# Fitting a nanobody to an SgcJ/EcaC family oxidoreductase

Burying an oily side chain releases water, but burying a polar group breaks hydrogen bonds that must be replaced. A binder faces both demands on this target, an SgcJ/EcaC family oxidoreductase from Actinomycetes, possibly one domain of a larger protein. All structures and binding changes here are computed, not measured in the lab.

Target: MSVTTEVVADAVRAVFDELSRTWAAGDGDGFAAHFADDATVVLPGAHLPSRDAIRAGMTAAFAGPLKGTSRSHQVLSARALGTDAAVVVTDSRTEFAGSPGPAEWATWVFTRRDDRWLVAAYHGCPQASA

Starting nanobody: QVQLQESGGGLVQAGGSLRLSCAASGTKTSYDISGWYRQAPGKQREWVAGIFNEDIIVYADFVKGRFTISRDNAKNTVFLQMNSLKPEDTAVYYCNRLYFFFFFPQEPWGKGTQVTVSS

This is the structural model for those sequences.
Amino acid sequence: MSVTTEVVADAVRAVFDELSRTWAAGDGDGFAAHFADDATVVLPGAHLPSRDAIRAGMTAAFAGPLKGTSRSHQVLSARALGTDAAVVVTDSRTEFAGSPGPAEWATWVFTRRDDRWLVAAYHGCPQASA
Amino acid sequence: QVQLQESGGGLVQAGGSLRLSCAASGTKTSYDISGWYRQAPGKQREWVAGIFNEDIIVYADFVKGRFTISRDNAKNTVFLQMNSLKPEDTAVYYCNRLYFFFFFPQEPWGKGTQVTVSS
């Protein structure tokens, strides 16, 4: 399969759509299923070293402070790294019920395993305030 | 390394009020996100309230307008004003610094502060 920028962008948009859908549904298991088993997430003040840690954290958050929230991702760039990986940058936003949350930039690394694109790494940060 | 210290707990009668405080010390820290949790005997720790930036305040459903979270950024201090307390609010209360995205606790848990509400 040819891995072009356009093909990668379409594949990762499908993953982002599923990440947004499972977030809105409060589905920690479904959300984490889009991460490789050894995926890492880095956030300000946190390091999640595996899919199991991501699943546990998101499940707890969806039962608490993220309940009723939605999250969207606007792809700013996507590029292939060979045939089985991609780097993607997003503008990502979470809306709390009745209020928009802060905007974030995020870098994602995707890996293709068994014809599935999975998140291998995520690093996000708040965008600077004005 | 951040150190968190909860205070302000105590014994009150049902209908009473308490104001909990959480102080952060150690290295300079982000104060963008803070939250309160509680743990009653035999139960899992549960989230109570969060304050993220100056404008995003969220509460667990059981709060029902009785608690107010606030923050004094100049003093690195977060408060939980608890009014109309009920016996079911009896628990050890903990604070932590949370990133709003995952709401993961960012620091090791402190000792907490005991709140006991008598009927």

Each round mutates the parent, the best design so far, mainly in its binding loops, CDR1 to CDR3. Numbering is sequential along each chain, and residues belong to the binder unless marked as the target's.

## Round 1: Phe100 to Val

Problem: Does this CDR3 mutation impair predicted binding?

Solution: No, it stays about the same. The starting design has no reliable placement, so there are no earlier contacts to compare. Val100 rests against target Phe96 and Pro102, but is not kept.

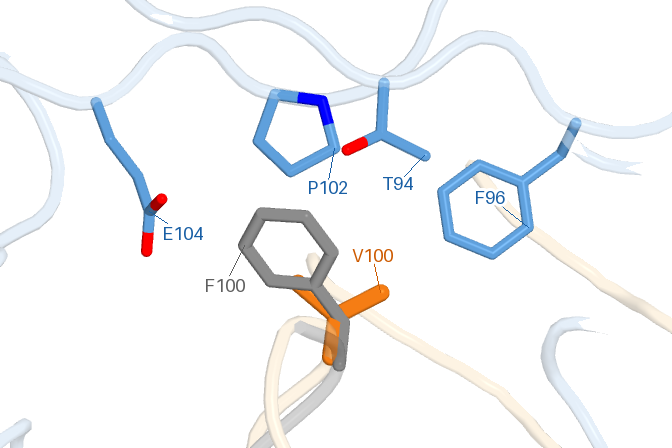
Phe100 to Val near target Phe96 and Pro102, with the old side chain gray, the new orange and target residues blue. Throughout, dashed lines are the polar contacts of just the one model drawn; some don't hold up in repeat predictions, and the text doesn't count them.

## Round 2: Val58 to Arg, Phe101 to Ser

Problem: How do these CDR2 and CDR3 mutations change predicted binding?

Solution: They boost it greatly, giving a new parent. Where docking was uncertain, Arg58 now hydrogen-bonds to the backbone of target Pro65 and Lys67, and Ser101 to target Glu104. Such directional bonds may settle the orientation, though neither mutation can take sole credit.

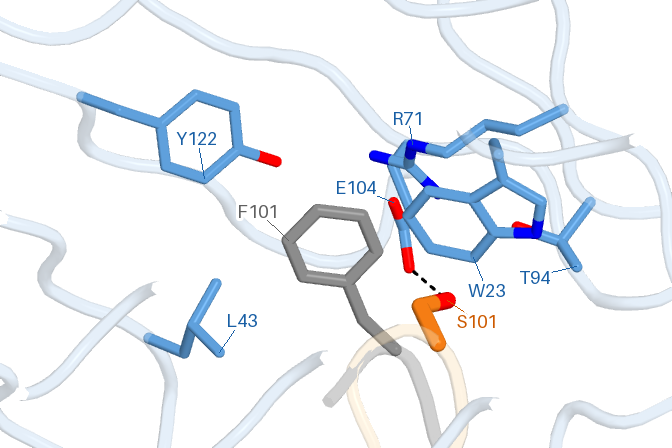
Phe101 to Ser near target Arg71, Glu104 and Tyr122.

## Round 3: Phe100 to Thr, Phe103 to Gly

Problem: Is this CDR3 pair expected to enhance or reduce affinity?

Solution: It is expected to do neither, and the parent stays. Thr100 keeps target Pro102 but loses Phe96, while Gly103 only grazes target Ala61, Pro65 and Leu66, which the ring covered. New packing by Phe52, Asn53 and Leu98 may compensate.

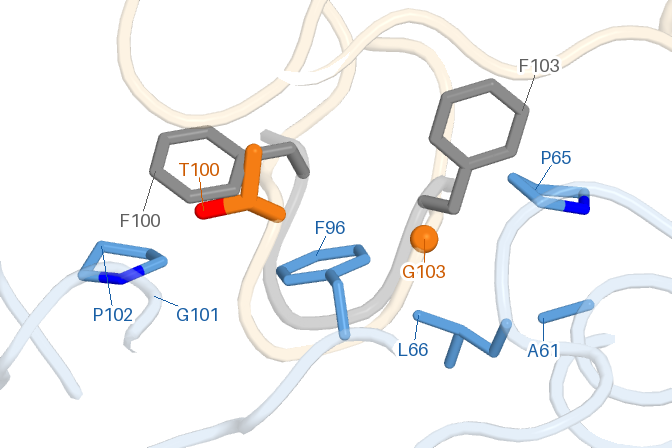
Phe100 to Thr and Phe103 to Gly near target Pro65, Phe96 and Pro102.

## Round 4: Phe103 to Tyr

Problem: Is this CDR3 variant predicted to bind worse than the parent?

Solution: No, they are comparable, and the parent stays. The ring still lies on target Pro65 and Leu66, trading Ala61 for Phe96. Its added hydroxyl finds no hydrogen-bond partner on the target.

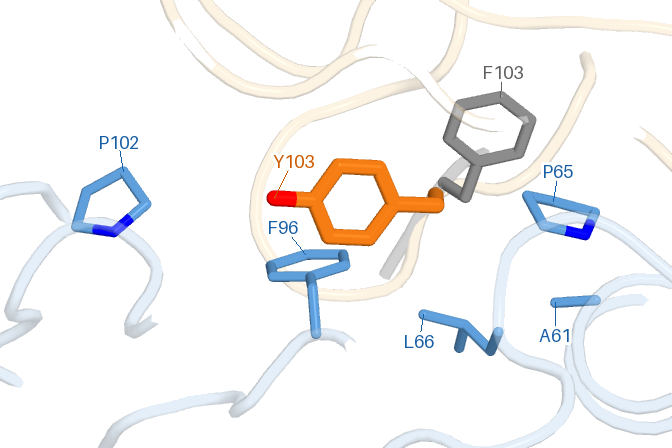
Phe103 to Tyr near target Pro65, Leu66 and Phe96.

## Round 5: Ser101 to Tyr, Phe103 to Trp

Problem: With these CDR3 mutations, would the modelled binder hold less well?

Solution: No, about as well, so neither is kept. Tyr101 swaps serine's bond to target Glu104 for bonds to the backbone of target Pro102 and Ala103. Trp103 trades target Ala61 for Phe96. The bulkier pair seems merely to redistribute contacts.

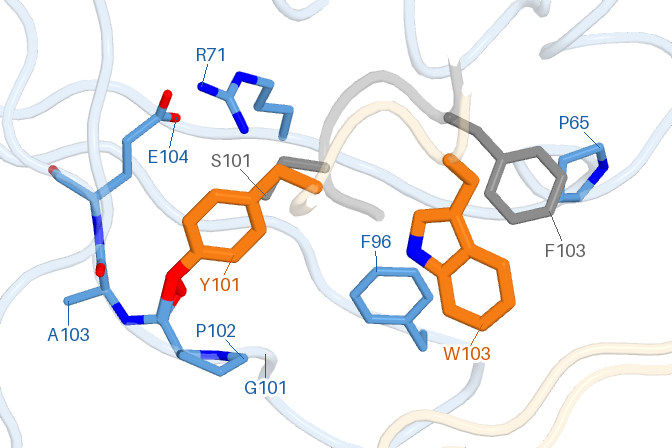
Ser101 to Tyr and Phe103 to Trp near target Pro65, Phe96, Pro102 and Glu104.

## Round 6: Arg58 to Ile

Problem: Does this CDR2 mutation impair predicted binding?

Solution: Yes, and it is dropped. Isoleucine touches target Pro65 and Phe96 but cannot replace arginine's hydrogen bonds to the backbone of target Pro65 and Lys67. This loop appears to favor a hydrogen-bond donor over oily contact.

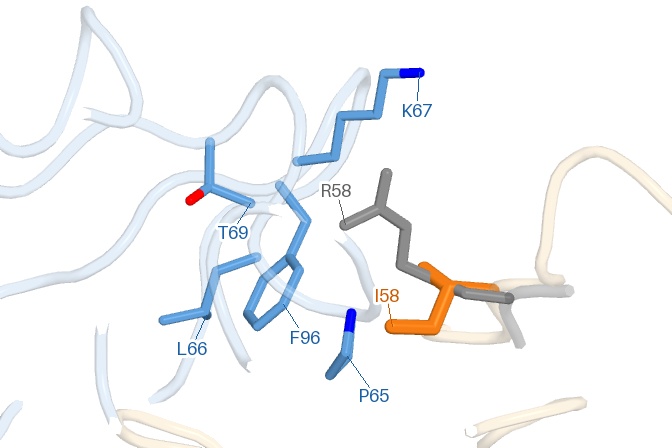
Arg58 to Ile near target Pro65, Lys67 and Phe96.

## Round 7: Phe52 to Leu

Problem: How does this CDR2 mutation change predicted binding?

Solution: It boosts binding and enters the parent. Phe52 has no stable target contact, and Leu52 only brushes target Pro102, so direct contacts do not explain the gain.

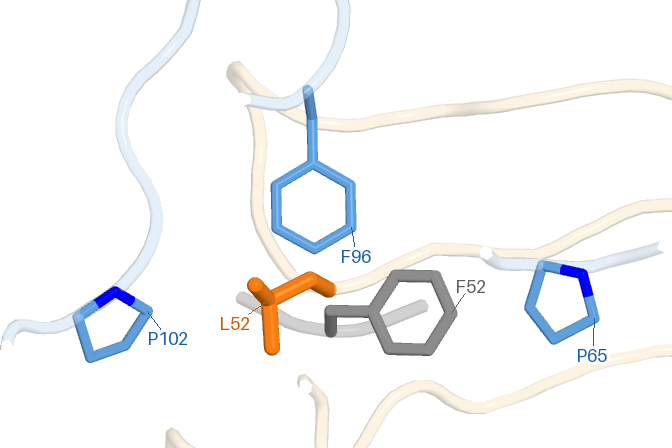
Phe52 to Leu near target Pro65, Phe96 and Pro102.

## Round 8: Tyr31 to Phe, Leu52 to Phe, Phe103 to Tyr

Problem: Are these mutations, one in each CDR, expected to enhance or reduce affinity?

Solution: They are expected to reduce it, and are dropped. Phe31 loses tyrosine's packing on target Pro102, Pro126 and Ala130 and its bond to the target Ala128 backbone. Phe52 gains packing, and Tyr103 shifts from target Gly57 to Ala61, Pro65 and Leu66. Undoing round 7 may also contribute, so blame is uncertain.

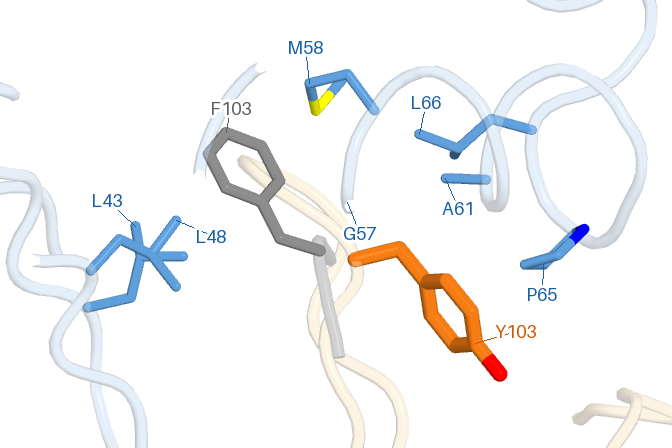
Phe103 to Tyr near target Gly57, Ala61, Pro65 and Leu66.

## Round 9: Tyr31 to His

Problem: Is this CDR1 variant predicted to bind worse than the parent?

Solution: No, they are comparable, and tyrosine stays. Histidine retains only the packing on target Pro126. The bond to the target Ala128 backbone therefore seems dispensable, and a smaller polar ring may suffice.

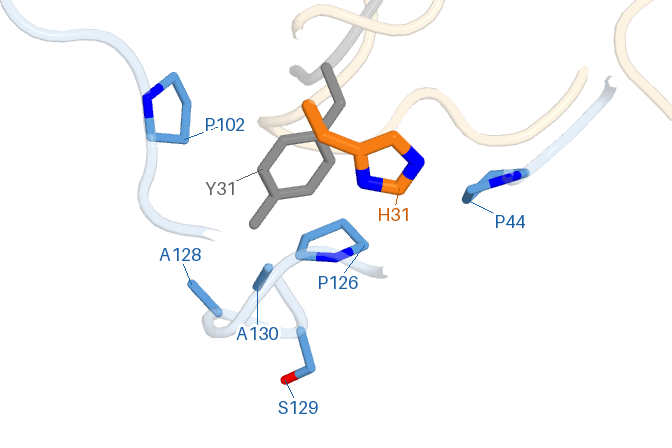
Tyr31 to His near target Pro102, Pro126 and Ala128.

## Round 10: Arg58 to Trp

Problem: With this CDR2 mutation, would the modelled binder hold less well?

Solution: Yes, so arginine stays. Tryptophan bonds to the target Pro65 backbone and lies against target Pro65 and Phe96, but loses the bond to target Lys67. Arginine's flexible reach and multiple donors probably suit this loop better than either tryptophan or isoleucine.

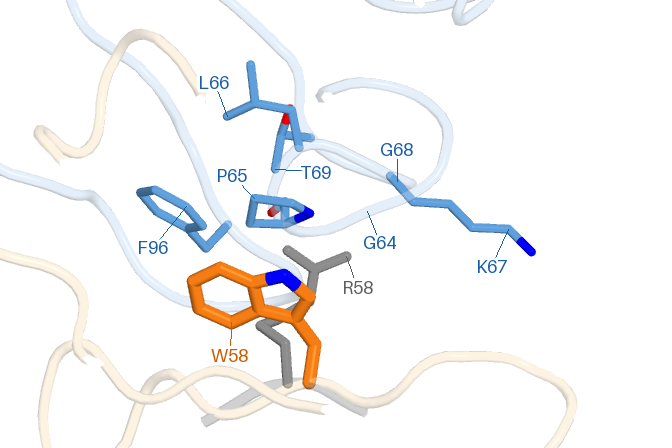
Arg58 to Trp near target Pro65, Lys67 and Phe96.

## Round 11: Tyr31 to Gly, Leu52 to Tyr, Ser101 to Arg

Problem: Do these mutations, one in each CDR, impair predicted binding?

Solution: Yes, severely, and they are dropped. Neither Gly31 nor Tyr52 holds the target. Arg101 turns serine's hydrogen bond with target Glu104 into a salt bridge, but approaches target Arg71, where like charges may repel. The binder shifts and Tyr99 loses target Leu43 and Glu104; no single cause is isolated.

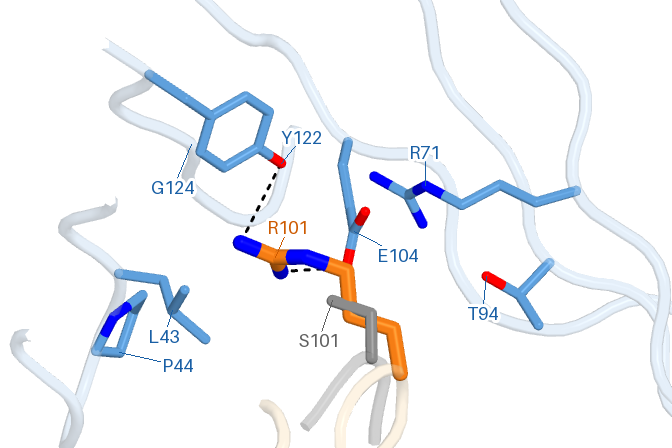
Ser101 to Arg near target Arg71 and Glu104.

## Round 12: Tyr31 to Asn, Gln106 to Asp

Problem: How do these CDR1 and CDR3 mutations change predicted binding?

Solution: They erode it sharply and are dropped. Asn31 loses the ring's contacts, including target Pro126. The shorter, charged Asp106 loses glutamine's bond to the target Pro44 backbone and its packing on target Gly45. The binder moves, perhaps because both footholds vanish together.

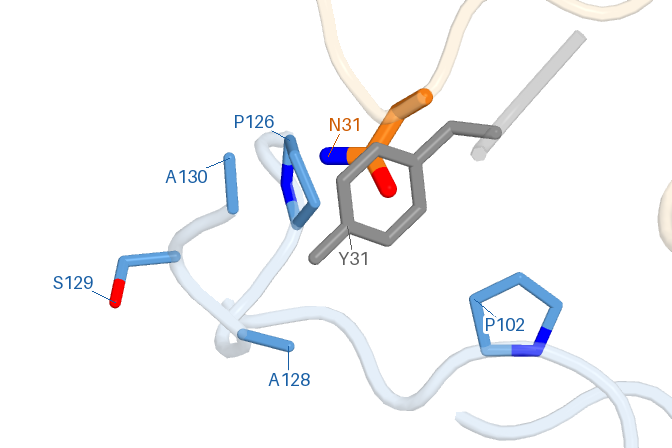
Tyr31 to Asn near target Pro102, Pro126 and Ala128.

## Round 13: Tyr99 to Asp, Ser101 to Asn

Problem: Is this CDR3 pair expected to enhance or reduce affinity?

Solution: It is expected to reduce it, and the parent stays. Tyr99 spans target Leu43, Pro44, Glu104 and Pro126 and hydrogen-bonds to that glutamate, whereas Asp99 keeps only the leucine. Asn101 preserves serine's bond to target Glu104 and adds one to target Tyr122, yet the pair still falls short.

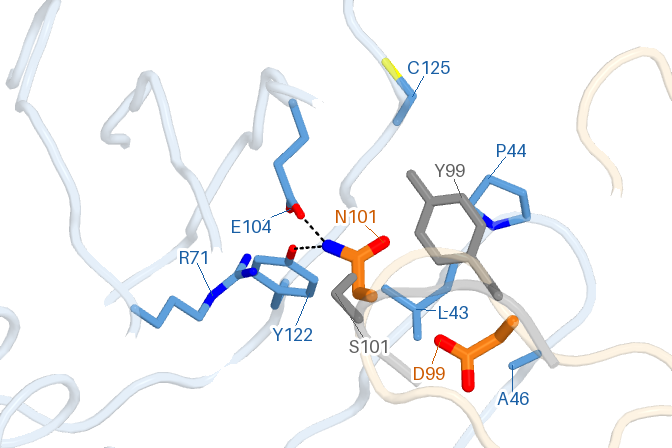
Tyr99 to Asp and Ser101 to Asn near target Leu43, Glu104 and Tyr122.

## Round 14: Tyr99 to Asp

Problem: With this CDR3 mutation alone, is predicted binding worse than the parent's?

Solution: No, it is comparable, and tyrosine stays. Asp99 merely skims target Leu43 and Pro44, but new packing by Phe100, Ser101 and Phe104 may make up the loss. This implicates Asn101 in the previous decline, at least alongside Asp99.

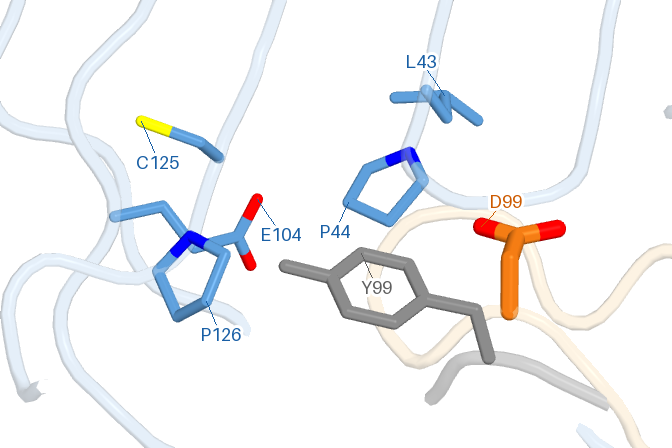
Tyr99 to Asp near target Leu43, Pro44 and Glu104.

## Round 15: Phe103 to Gly

Problem: With this CDR3 mutation, would the modelled binder hold less well?

Solution: No, it would hold better, and it becomes the parent. Phe103 touches only target Gly57, and glycine makes no lasting contact. Added backbone freedom may help, though contacts do not show why. Round 3's neutral result involved another parent and a second mutation.

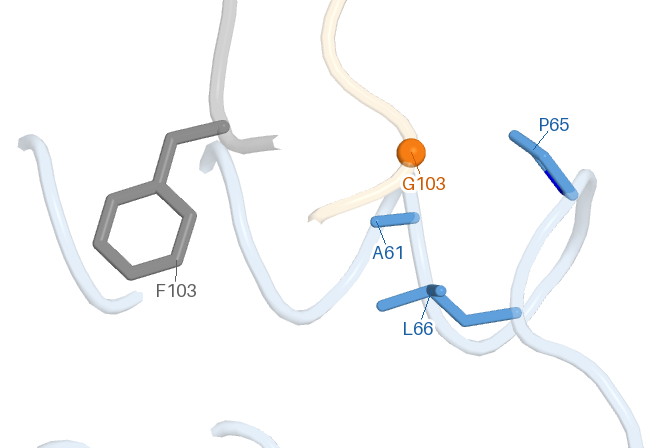
Phe103 to Gly near target Ala61, Pro65 and Leu66, with the old binder laid onto the new pose.

## Round 16: Tyr99 to Ile

Problem: Does this CDR3 mutation impair predicted binding?

Solution: Yes, and it is dropped. Isoleucine keeps target Leu43 and gains Gly45 and Ala46, but loses Pro44, Pro126 and the Glu104 bond. Aspartate shed that bond harmlessly in an earlier parent, so its loss is not a sufficient explanation.

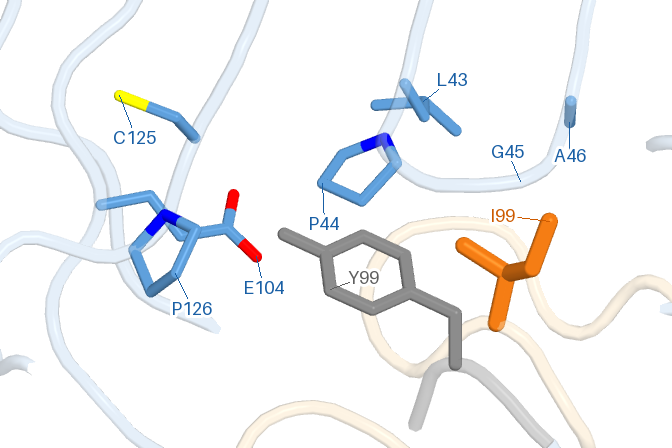
Tyr99 to Ile near target Leu43, Gly45, Ala46 and Glu104.

## Round 17: Ser30 to Pro, Phe100 to Ile, Glu107 to Ser

Problem: How do these CDR1 and CDR3 mutations change predicted binding?

Solution: They boost it and form the new parent. Pro30 meets target Pro126, where serine had no steady contact. Ile100 extends phenylalanine's contact with target Phe96 to Thr94 and Pro102. Position 107 holds nothing before or after. The broader packing may outweigh a lost salt bridge between Asp61 and target Lys67, but individual contributions are unresolved.

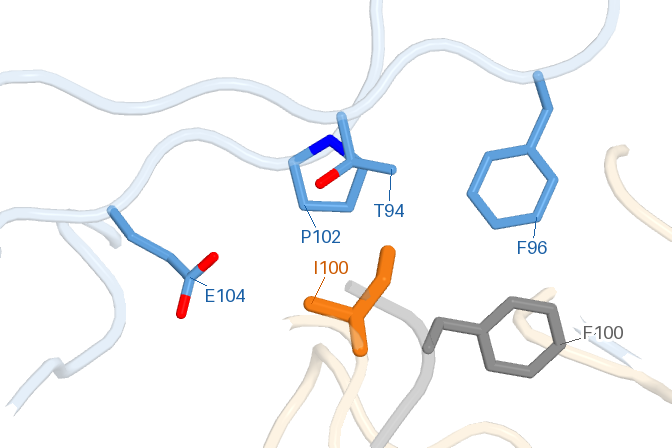
Phe100 to Ile near target Thr94, Phe96 and Pro102.

## Round 18: Ser34 to Ile

Problem: Is this CDR1 mutation expected to enhance or reduce affinity?

Solution: It is expected to reduce it greatly, and serine stays. Neither side chain holds the target, so the effect is probably indirect. The branched bulk may disturb neighboring loops: Thr29 loses target Pro44, and Leu52 loses target Phe96 and Pro102, despite new bonds from Tyr31 and Asp61.

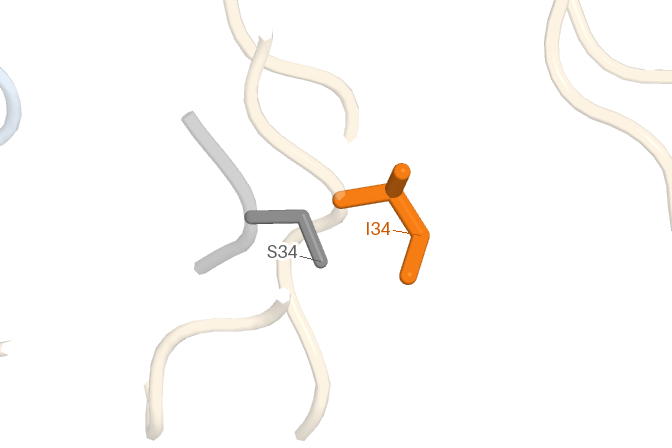
Ser34 to Ile, with no target residue close enough to draw.

## What this target wants from a binder

The best design comes from round 17 and carries Pro30, Leu52, Arg58, Ile100, Ser101, Gly103 and Ser107. It is predicted to bind far better than the start, with a confidently modelled interface.

Final nanobody: QVQLQESGGGLVQAGGSLRLSCAASGTKTPYDISGWYRQAPGKQREWVAGILNEDIIRYADFVKGRFTISRDNAKNTVFLQMNSLKPEDTAVYYCNRLYISFGFPQSPWGKGTQVTVSS

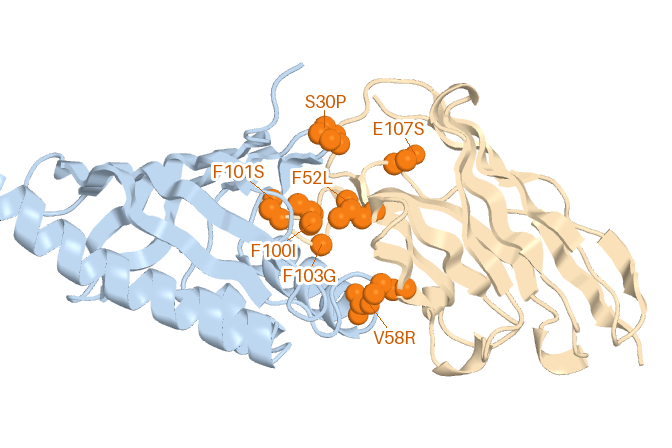
The final complex, with the target pale blue, the binder pale orange and side chains differing from the start as orange spheres.

The predictions favor hydrophobic packing framed by well-placed hydrogen bonds. Phe102, never mutated, nestles among target Phe31, Phe35, Val41, Leu43, Ile54, Met58 and Tyr122. Aliphatic Ile33, Leu52, Ile56 and Ile100 gather around target Phe96, while framework Trp47 and CDR3 Leu98 meet target Pro65. Pro30 and the rings of Tyr31 and Tyr99 cover target Pro126, with histidine tolerated at 31 and aspartate at 99.

Among polar contacts, the clearest preference is arginine at 58, bonding to the backbone of target Pro65 and Lys67. The models also favor small residues at 34, 101 and 103, and retaining Gln106 beside target Gly45, though the evidence for 101 and 106 comes from combined mutations.

They argue against isoleucine at 34, 58 or 99, tryptophan at 58 and, less certainly, removing the ring at 31 or placing a positive charge near target Arg71. Extra contacts alone do not ensure better predicted binding.